A minibinder against a helix-turn-helix protein

The target was a helix-turn-helix protein, or possibly one domain of it, with the sequence: MYPKITLAAARVNAGLTQEEAAKLIGVSKATLQNYEAGKTVPNWEIVHRIEETYHFPIDFIFLSSNSLLAKNEKGGTTNGQPNRL

The starting binder was: SESSEDLLDEIKDMITALKEQIEIPIEMIKQGPDSLEEIIQIILSIIIIIRLINVIIEKIKKKLQ

Modelled complex:
């Protein structure tokens, strides 16, 4: 059981604006906003950069819309994409 | 100026993130925790909120220097 923190809260806890975080992660600000809103799910490479940038294990991060994460709960993800969000 | 608008946007962003984070334990409390594990999760969520508030306060202090 992990404590739950939103992606946006993890970013703010790291002291980063959306623009700063997006640049460090290597995505657009709009893409990061979609991740934080739970509209899209970052792939494994982006998840790794988020962990490095925010210094928060991704297992603690709760995306505001869990519908995408719930679909990944099957454990059958074939592409090695992160399904632990 | 850009500096003033950027500061307001940054504060709004931090407050929005805090508001979303606060909803987590509120929803857990509304559902009624039925186990020690759920109670611990509420406590951990509150601790995260306290830390986030402190980070926001410190960032605002630095911006106002």
């Amino acid at each position: 059981m992990y404590p739950k923190i939103t992606l946006a809260a993890a970013r703010v806890n790291a002291g980063l604006t959306q623009e700063e975080a997006a640049k460090l992660i290597g995505v657009s600000k709009a893409t990061l906003q979609n991740y934080e809103a739970g509209k899209t799910v970052p792939n494994w490479e982006i998840v790794h950069r988020i962990e490095e940038t925010y210094h928060f294990p991704i297992d603690f991060i709760f995306l505001s819309s869990n519908s995408l994460l719930a679909k990944n709960e099957k454990g059958g993800t074939t592409n090695g994409q992160p399904n632990r969000l | 100026s850009e500096s003033s608008e950027d500061l307001l946007d940054e504060i709004k962003d931090m407050i929005t993130a805090l508001k979303e984070q606060i909803e987590i334990p509120i929803e857990m409390i509304k559902q009624g925790p039925d186990s020690l594990e759920e109670i611990i999760q509420i406590i951990l969520s509150i601790i995260i909120i306290i830390r986030l508030i402190n980070v926001i306060i410190e960032k605002i202090k630095k911006k106002l220097q």

Every structure and binding outcome described here is a computational prediction rather than a measurement.

The first step was Leu52Arg, in the binder's second helix, where the leucine lay against the target's Ala9, Val12 and Asn13. Predicted affinity fell steeply, and the starting design remained the incumbent. The variant could not be placed on the target with any certainty. Probably a long, charged side chain was a poor match for this largely nonpolar patch.

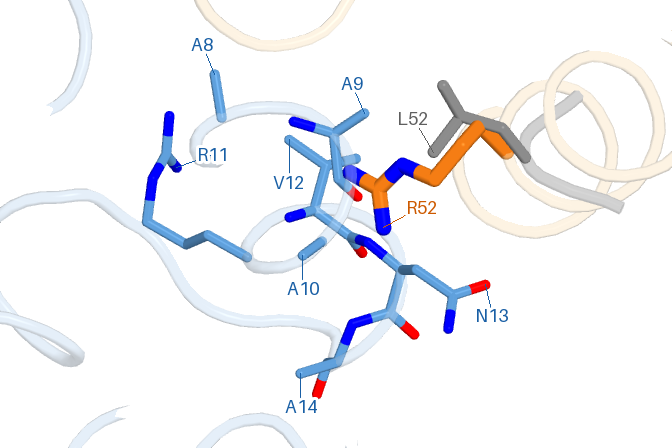
Leu52Arg overlaid on the earlier design's pose, with the old side chain gray, the new one orange and target residues Ala8 to Ala14 blue. Dashes in these pictures mark polar contacts in a single prediction; the discussion ignores those that don't recur across predictions.

Ile48Phe came next, one turn back along that helix, where the isoleucine touched the target's Pro3 and Ile5. Modelled binding improved, and the variant became the incumbent. The ring met Ile5, Ala9 and Asn13, while the binder's Gln21 added a hydrogen bond to the target's Thr6. A broad, nonpolar ring seemed well shaped to span the target's N-terminal loop and the helix after it.

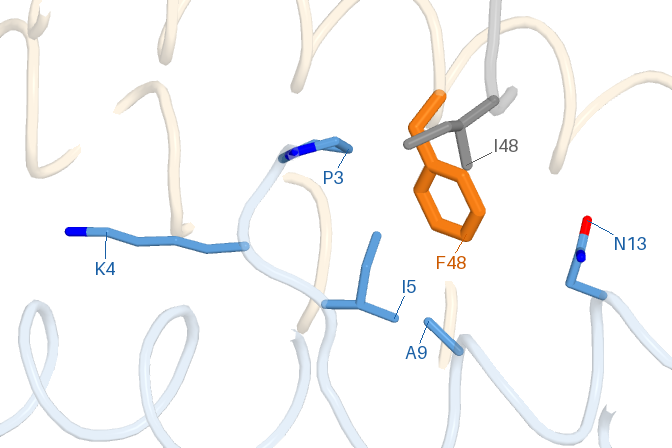
Ile48Phe among the target's Pro3, Lys4, Ile5, Ala9 and Asn13.

Ile39Leu changed a second-helix residue that had no persistent contact with the target. With this edit the binder was expected to bind about as tightly, and Ile39 stayed. The leucine did not engage the target either, so trading one aliphatic isomer for another presumably left the interface undisturbed.

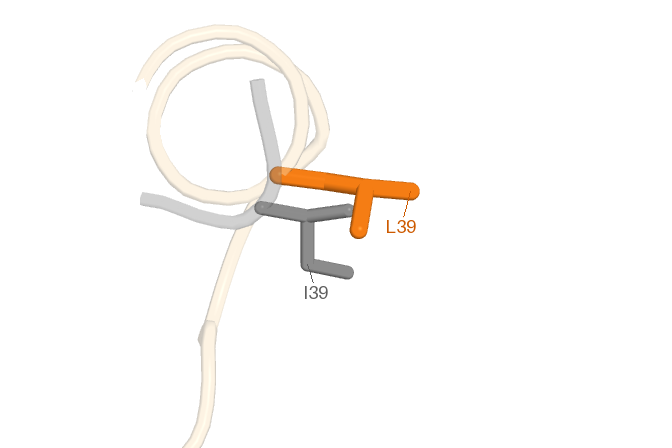
Ile39Leu, with no target residue near enough to show.

Leu52Ile made the reverse exchange, at the leucine resting on the target's Ala9, Val12 and Asn13. It appeared to hurt predicted binding and was dropped. Isoleucine held Val12 and Asn13 but lost Ala9, suggesting that a branch nearer the backbone fitted less well. Two new polar contacts did not compensate: a hydrogen bond from binder Arg51 to target Asn13, and a salt bridge from binder Lys59 to target Glu20.

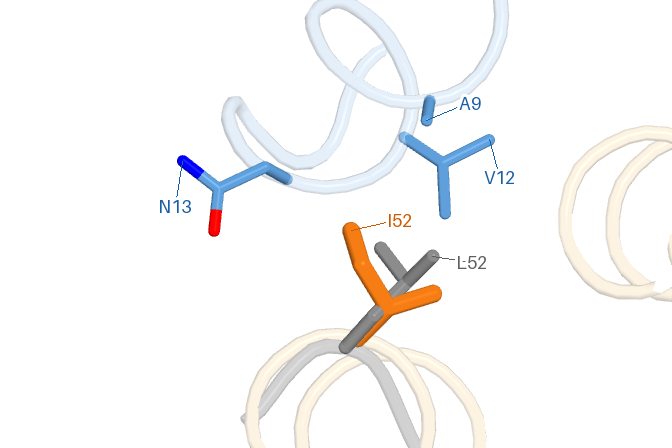
Leu52Ile beside the target's Ala9, Val12 and Asn13.

Val55Lys, a turn further along the second helix, replaced a valine that touched the target's Asn13. The variant was predicted to engage the target more strongly than the incumbent and took its place. Lysine still lay against Asn13, and the contacts changed mostly elsewhere. The binder's Ile24 shifted from target Lys4 to Ile5, its Glu27 reached target Leu69, and its Gln41 gained a hydrogen bond to the Lys4 backbone. Its Gln21 gave up the added bond to target Thr6, and its Glu37 left target Met1. An unbranched, flexible side chain may have let the binder settle differently.

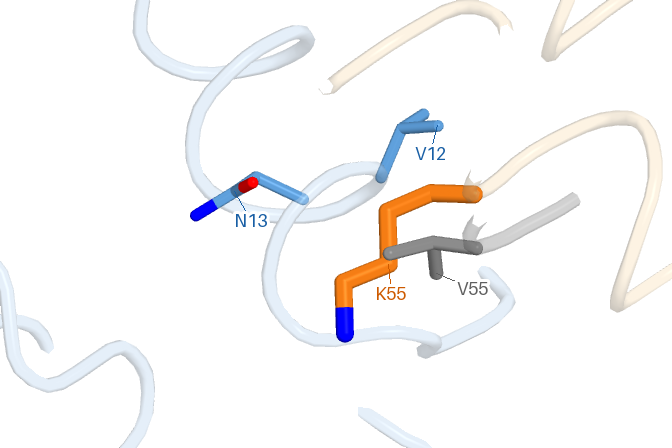
Val55Lys next to the target's Val12 and Asn13.

Gln41Ala shortened the second-helix glutamine that hydrogen-bonded to the target backbone at Tyr2 and Lys4. Computed affinity declined sharply from the incumbent's, so the glutamine was kept. Alanine touched the target's Pro3, but its methyl group could make neither bond. The binder's Ile24 and Glu27 also lost contacts, although Phe48 picked up target Phe56. The amide probably held the target's N-terminal loop in register.

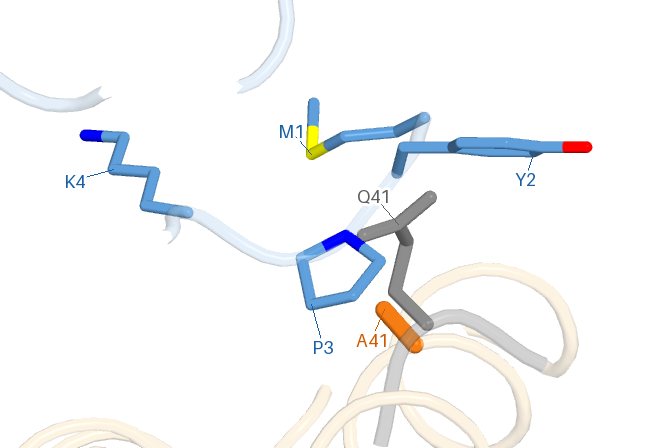
Gln41Ala with the target's Met1, Tyr2, Pro3 and Lys4.

The next step, Lys55Thr, put a small polar residue where the lysine lay against the target's Asn13. Predicted binding worsened, and the incumbent stood. Threonine still touched Asn13, but the Glu27 contact and Gln41 hydrogen bond gained with lysine disappeared, and binder Leu52 left target Ala9. Like valine, threonine branches at its beta carbon, a shape that may have sat awkwardly in this part of the helix.

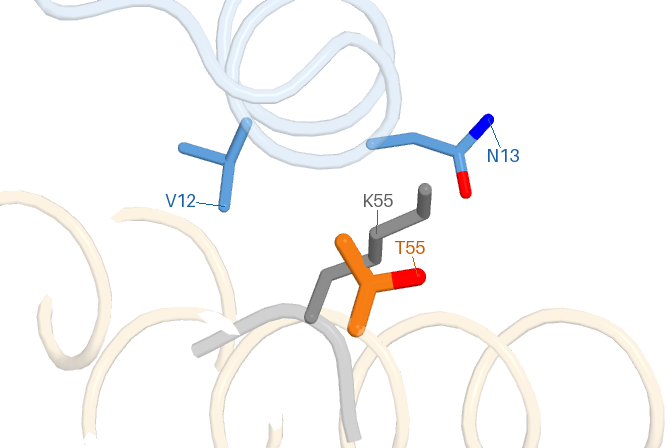
Lys55Thr beside the target's Val12 and Asn13.

Ile24Ala trimmed a first-helix side chain that touched the target's Ile5 and Leu68. The binder was now expected to bind much less tightly, and the edit was discarded. Alanine made no lasting contact, and among other rearrangements the binder's Glu27, Gln41 and Leu44 parted from the target's Leu69, Lys4 and Met1, respectively. The isoleucine's nonpolar bulk likely supported the surrounding interface by bridging two stretches of target far apart in sequence.

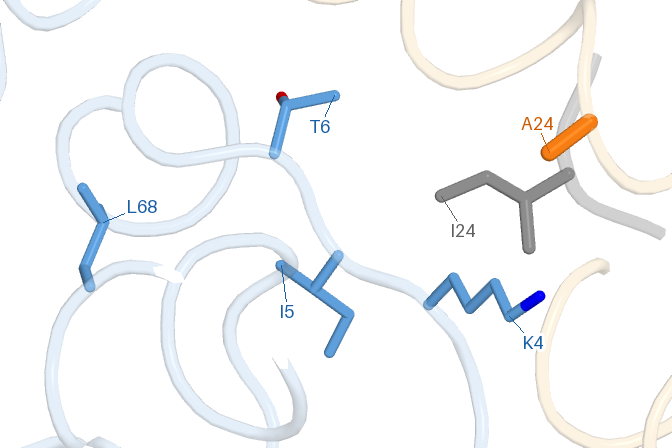
Ile24Ala with the target's Lys4, Ile5, Thr6 and Leu68.

Lys55Asn exchanged the lysine beside the target's Asn13 for a short, neutral amide. The variant's modelled hold on the target was about as strong as the incumbent's, and lysine remained. Asparagine hydrogen-bonded to Asn13, while binder Leu52 lost target Ala9. Neither positive charge nor length therefore seemed essential, which fitted the idea that beta branching had been the liability.

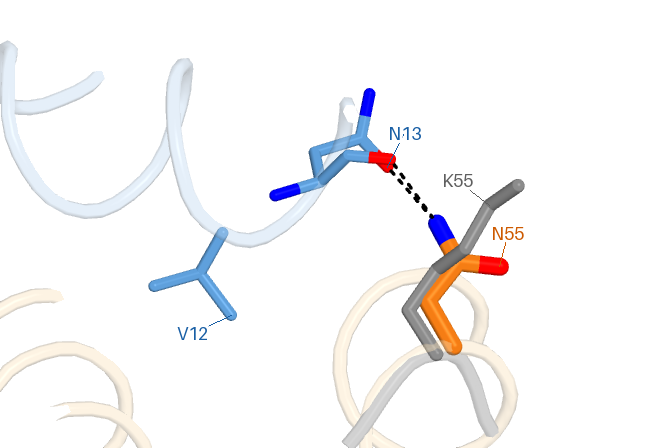
Lys55Asn near the target's Val12 and Asn13.

Met14Asn altered the first-helix methionine that rested on the target's Val12. Predicted affinity declined, and the edit was not retained. Asparagine still reached Val12, but a polar amide was probably a poorer partner for valine's methyl groups. Elsewhere the binder's Asp13 and Glu27 lost the target's Gln18 and Leu69, respectively, while Ile24 regained target Lys4.

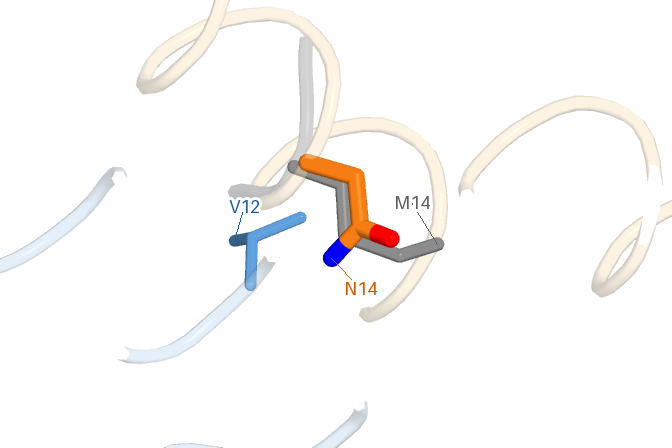
Met14Asn against the target's Val12.

Gly32Gln added a side chain in the loop between the binder's helices, where glycine made no regular contact with the target. Computed binding worsened, so glycine stayed. Glutamine found no stable partner, and the binder's Ile24, Glu27 and Gln41 each lost a contact. The effect was presumably indirect: glycine allows backbone angles that other residues disfavor, and the turn may have needed them to position the helices.

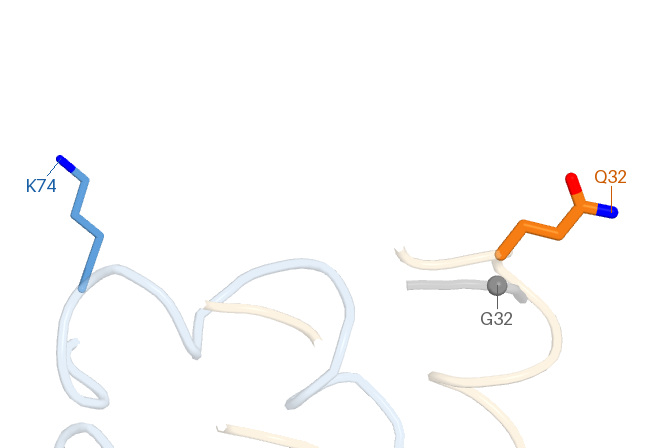
Gly32Gln with the target's Lys74.

Lys63Leu, near the end of the second helix, replaced a lysine that was not consistently touching the target. With this edit the binder was expected to bind more tightly, and it became the new incumbent. The contacts did not explain why. Leucine also stayed off the target, and the binder's Asp13, Leu52 and Ile56 actually lost the target's Gln18, Ala9 and Val12, respectively.

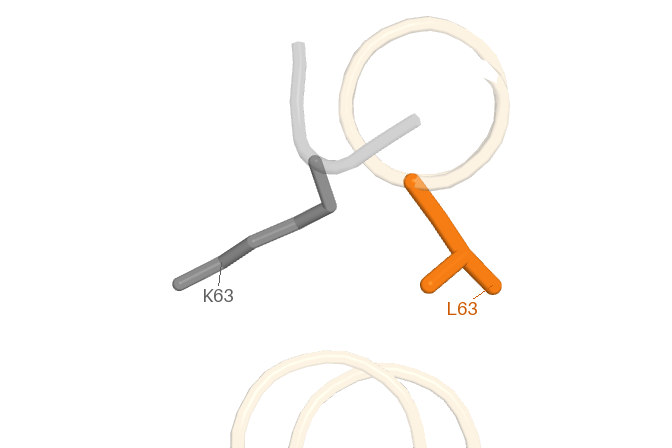
Lys63Leu, with the previous binder overlaid on the new pose and no target residue near enough to show.

Phe48Tyr added a hydroxyl to the ring that, in this incumbent, sat against the target's Pro3, Ile5, Ala9 and Asn13. It appeared to hurt predicted binding badly and was rejected. Yet tyrosine kept those partners and hydrogen-bonded to the Ala9 backbone, and binder Glu37 regained target Met1. The contacts alone did not account for the loss; perhaps stripping water from the hydroxyl and fitting it into a snug site cost more than the bond returned.

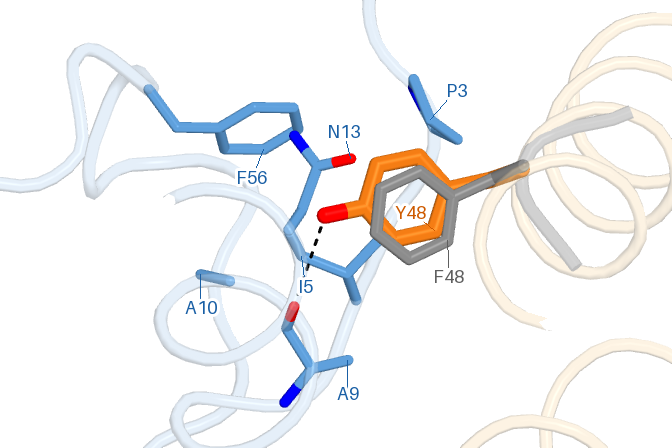
Phe48Tyr among the target's Pro3, Ile5, Ala9, Ala10, Asn13 and Phe56.

Gln21His changed a first-helix residue that hydrogen-bonded to the target backbone at Lys4 and Thr6 and leaned on Ile5 and Ala9. The variant was predicted to engage the target less strongly than the incumbent and was set aside. Histidine kept only the Ile5 contact. Glutamine carries a donor and an acceptor on a flexible arm, and the stiffer imidazole probably could not reproduce their placement.

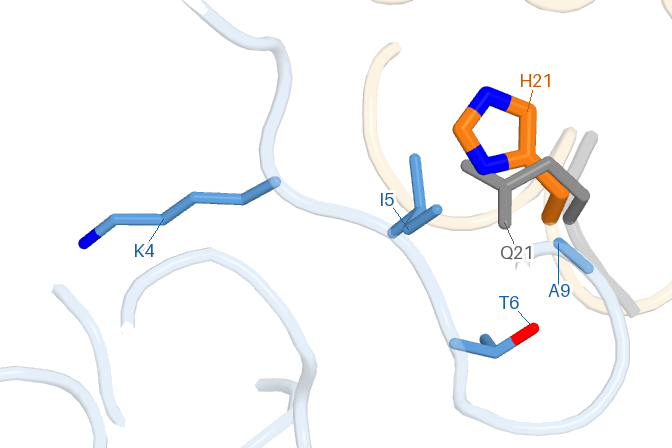
Gln21His with the target's Lys4, Ile5, Thr6 and Ala9.

Lys55Gln replaced a lysine that by now both touched the target's Asn13 and hydrogen-bonded to its backbone. Computed affinity showed no real departure from the incumbent's, and lysine was retained. Glutamine bonded to the backbone of the neighbouring Val12 instead. The position again seemed content with a polar side chain that lacked a beta branch.

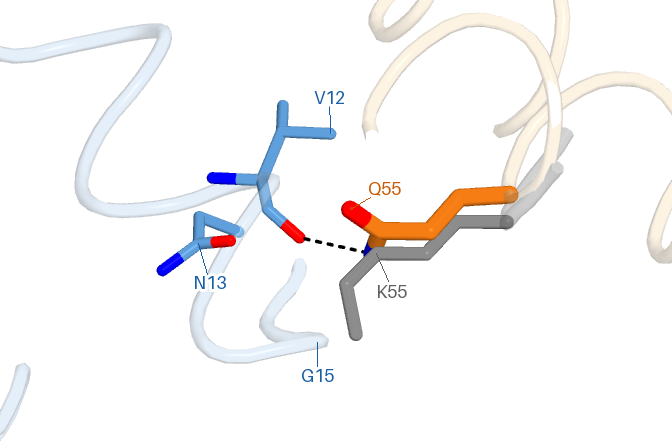
Lys55Gln beside the target's Val12, Asn13 and Gly15.

Phe48Arg put a charged side chain where the ring met the target's Pro3, Ile5, Ala9 and Asn13. Predicted binding worsened greatly, leaving the incumbent in place. No reliable arrangement of the complex emerged, so there were no new contacts to read. Burying a guanidinium group among these uncharged residues would likely have been costly.

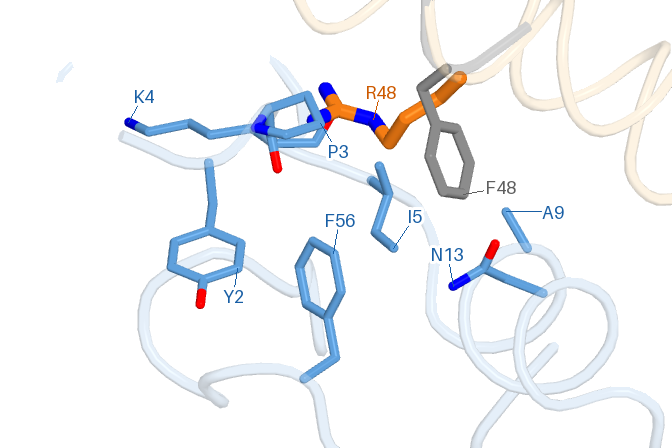
Phe48Arg superimposed on the earlier design's pose, with target residues including Pro3, Ile5, Ala9, Asn13 and Phe56.

Phe48Met offered the ring's same target partners a flexible, nonpolar chain. The binder was expected to bind far less tightly, and phenylalanine stayed. Methionine touched the target's Ile5, Ala9, Asn13 and Phe56 but not Pro3. Binder Leu52 regained Ala9, but Ile24 lost target Phe62, Ile40 lost target Met1, and Gln41 lost its bond to target Tyr2. Hydrophobicity alone was apparently insufficient without the ring's flat, rigid shape.

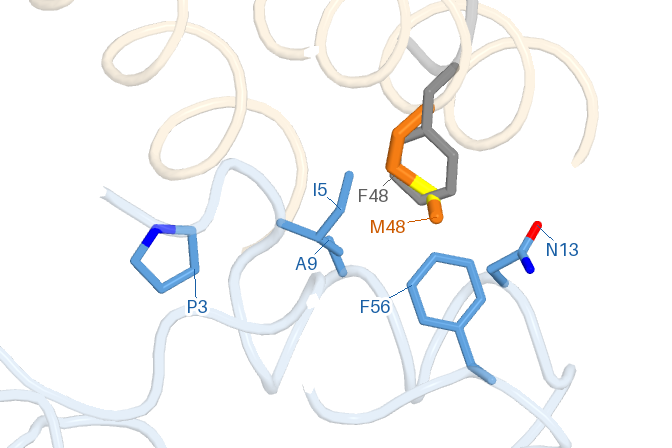
Phe48Met among the target's Pro3, Ile5, Ala9, Asn13 and Phe56.

Leu44Phe enlarged the second-helix residue lying against the target's Met1 and Pro3. It seemed to do serious harm to modelled binding and was not carried forward. The ring kept only Pro3. Despite some new contacts nearby, the binder's Ile24 lost target Ile5, Ile40 lost Met1, and Gln41 lost its bond to target Lys4. The extra bulk may have pushed the target's N-terminal loop out of position.

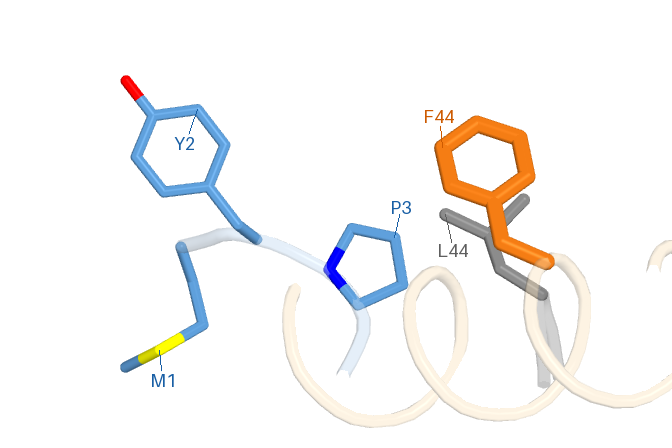
Leu44Phe with the target's Met1, Tyr2 and Pro3.

Phe48Asn placed a small amide where the ring covered the target's Pro3, Ile5, Ala9 and Asn13. The variant was predicted to engage the target far more weakly than the incumbent and was discarded. Asparagine touched Ile5 and hydrogen-bonded to Asn13, but reached neither Pro3 nor Ala9. The binder's Ile40 and Leu52 also lost contacts, while Lys55 gained target Val12. As with tyrosine, a hydrogen bond seemed a poor trade for a close nonpolar fit.

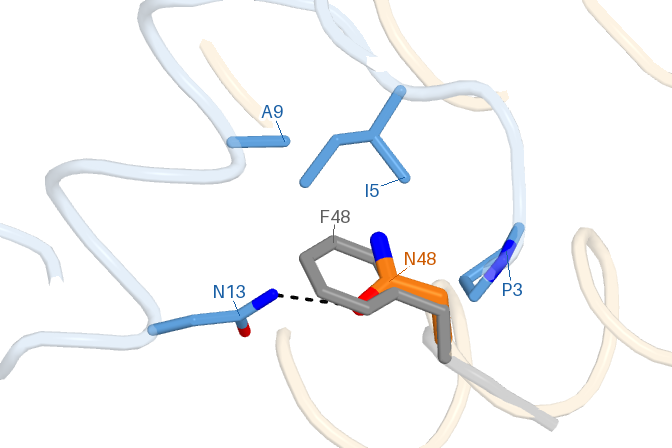
Phe48Asn with the target's Pro3, Ile5, Ala9 and Asn13.

The best design carried Ile48Phe, Val55Lys and Lys63Leu. It was predicted to bind far better than the start, through a confidently modelled interface, and its sequence was: SESSEDLLDEIKDMITALKEQIEIPIEMIKQGPDSLEEIIQIILSIIFIIRLINKIIEKIKKLLQ

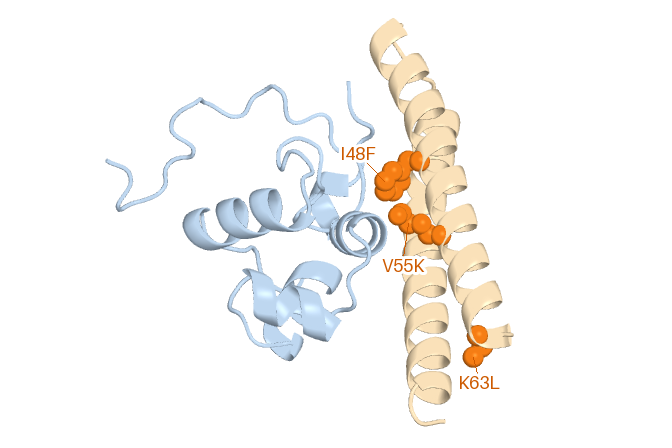
The final complex, with the target pale blue, the binder pale orange, and binder residues Phe48, Lys55 and Leu63 as orange spheres.

The predictions favored a binder that combined closely fitted nonpolar side chains with hydrogen bonds to the target's N-terminal backbone. Binder position 48 wanted phenylalanine, lying across the target's Pro3, Ile5, Ala9 and Asn13; isoleucine, tyrosine, methionine, asparagine and arginine all fared worse. Around it, the favored binder residues were leucine at 44 and 52, isoleucine at 24 and methionine at 14, with glutamines at 21 and 41 supplying the backbone bonds. Position 55 did best with a polar residue lacking a beta branch, whether lysine, asparagine or glutamine. Away from the interface, glycine was preferred at 32 and, for unexplained reasons, leucine at 63. The salt bridge from binder Asp13 to target Arg11 was present at both start and finish but was never tested.

The predictions argued most strongly against arginine at 48 or 52, any replacement tried for Phe48, an aromatic ring at 44, and cutting 24 or 41 back to alanine. Against this target, they favored preserving the nonpolar fit and the glutamines' backbone bonds over adding polar contacts at their expense.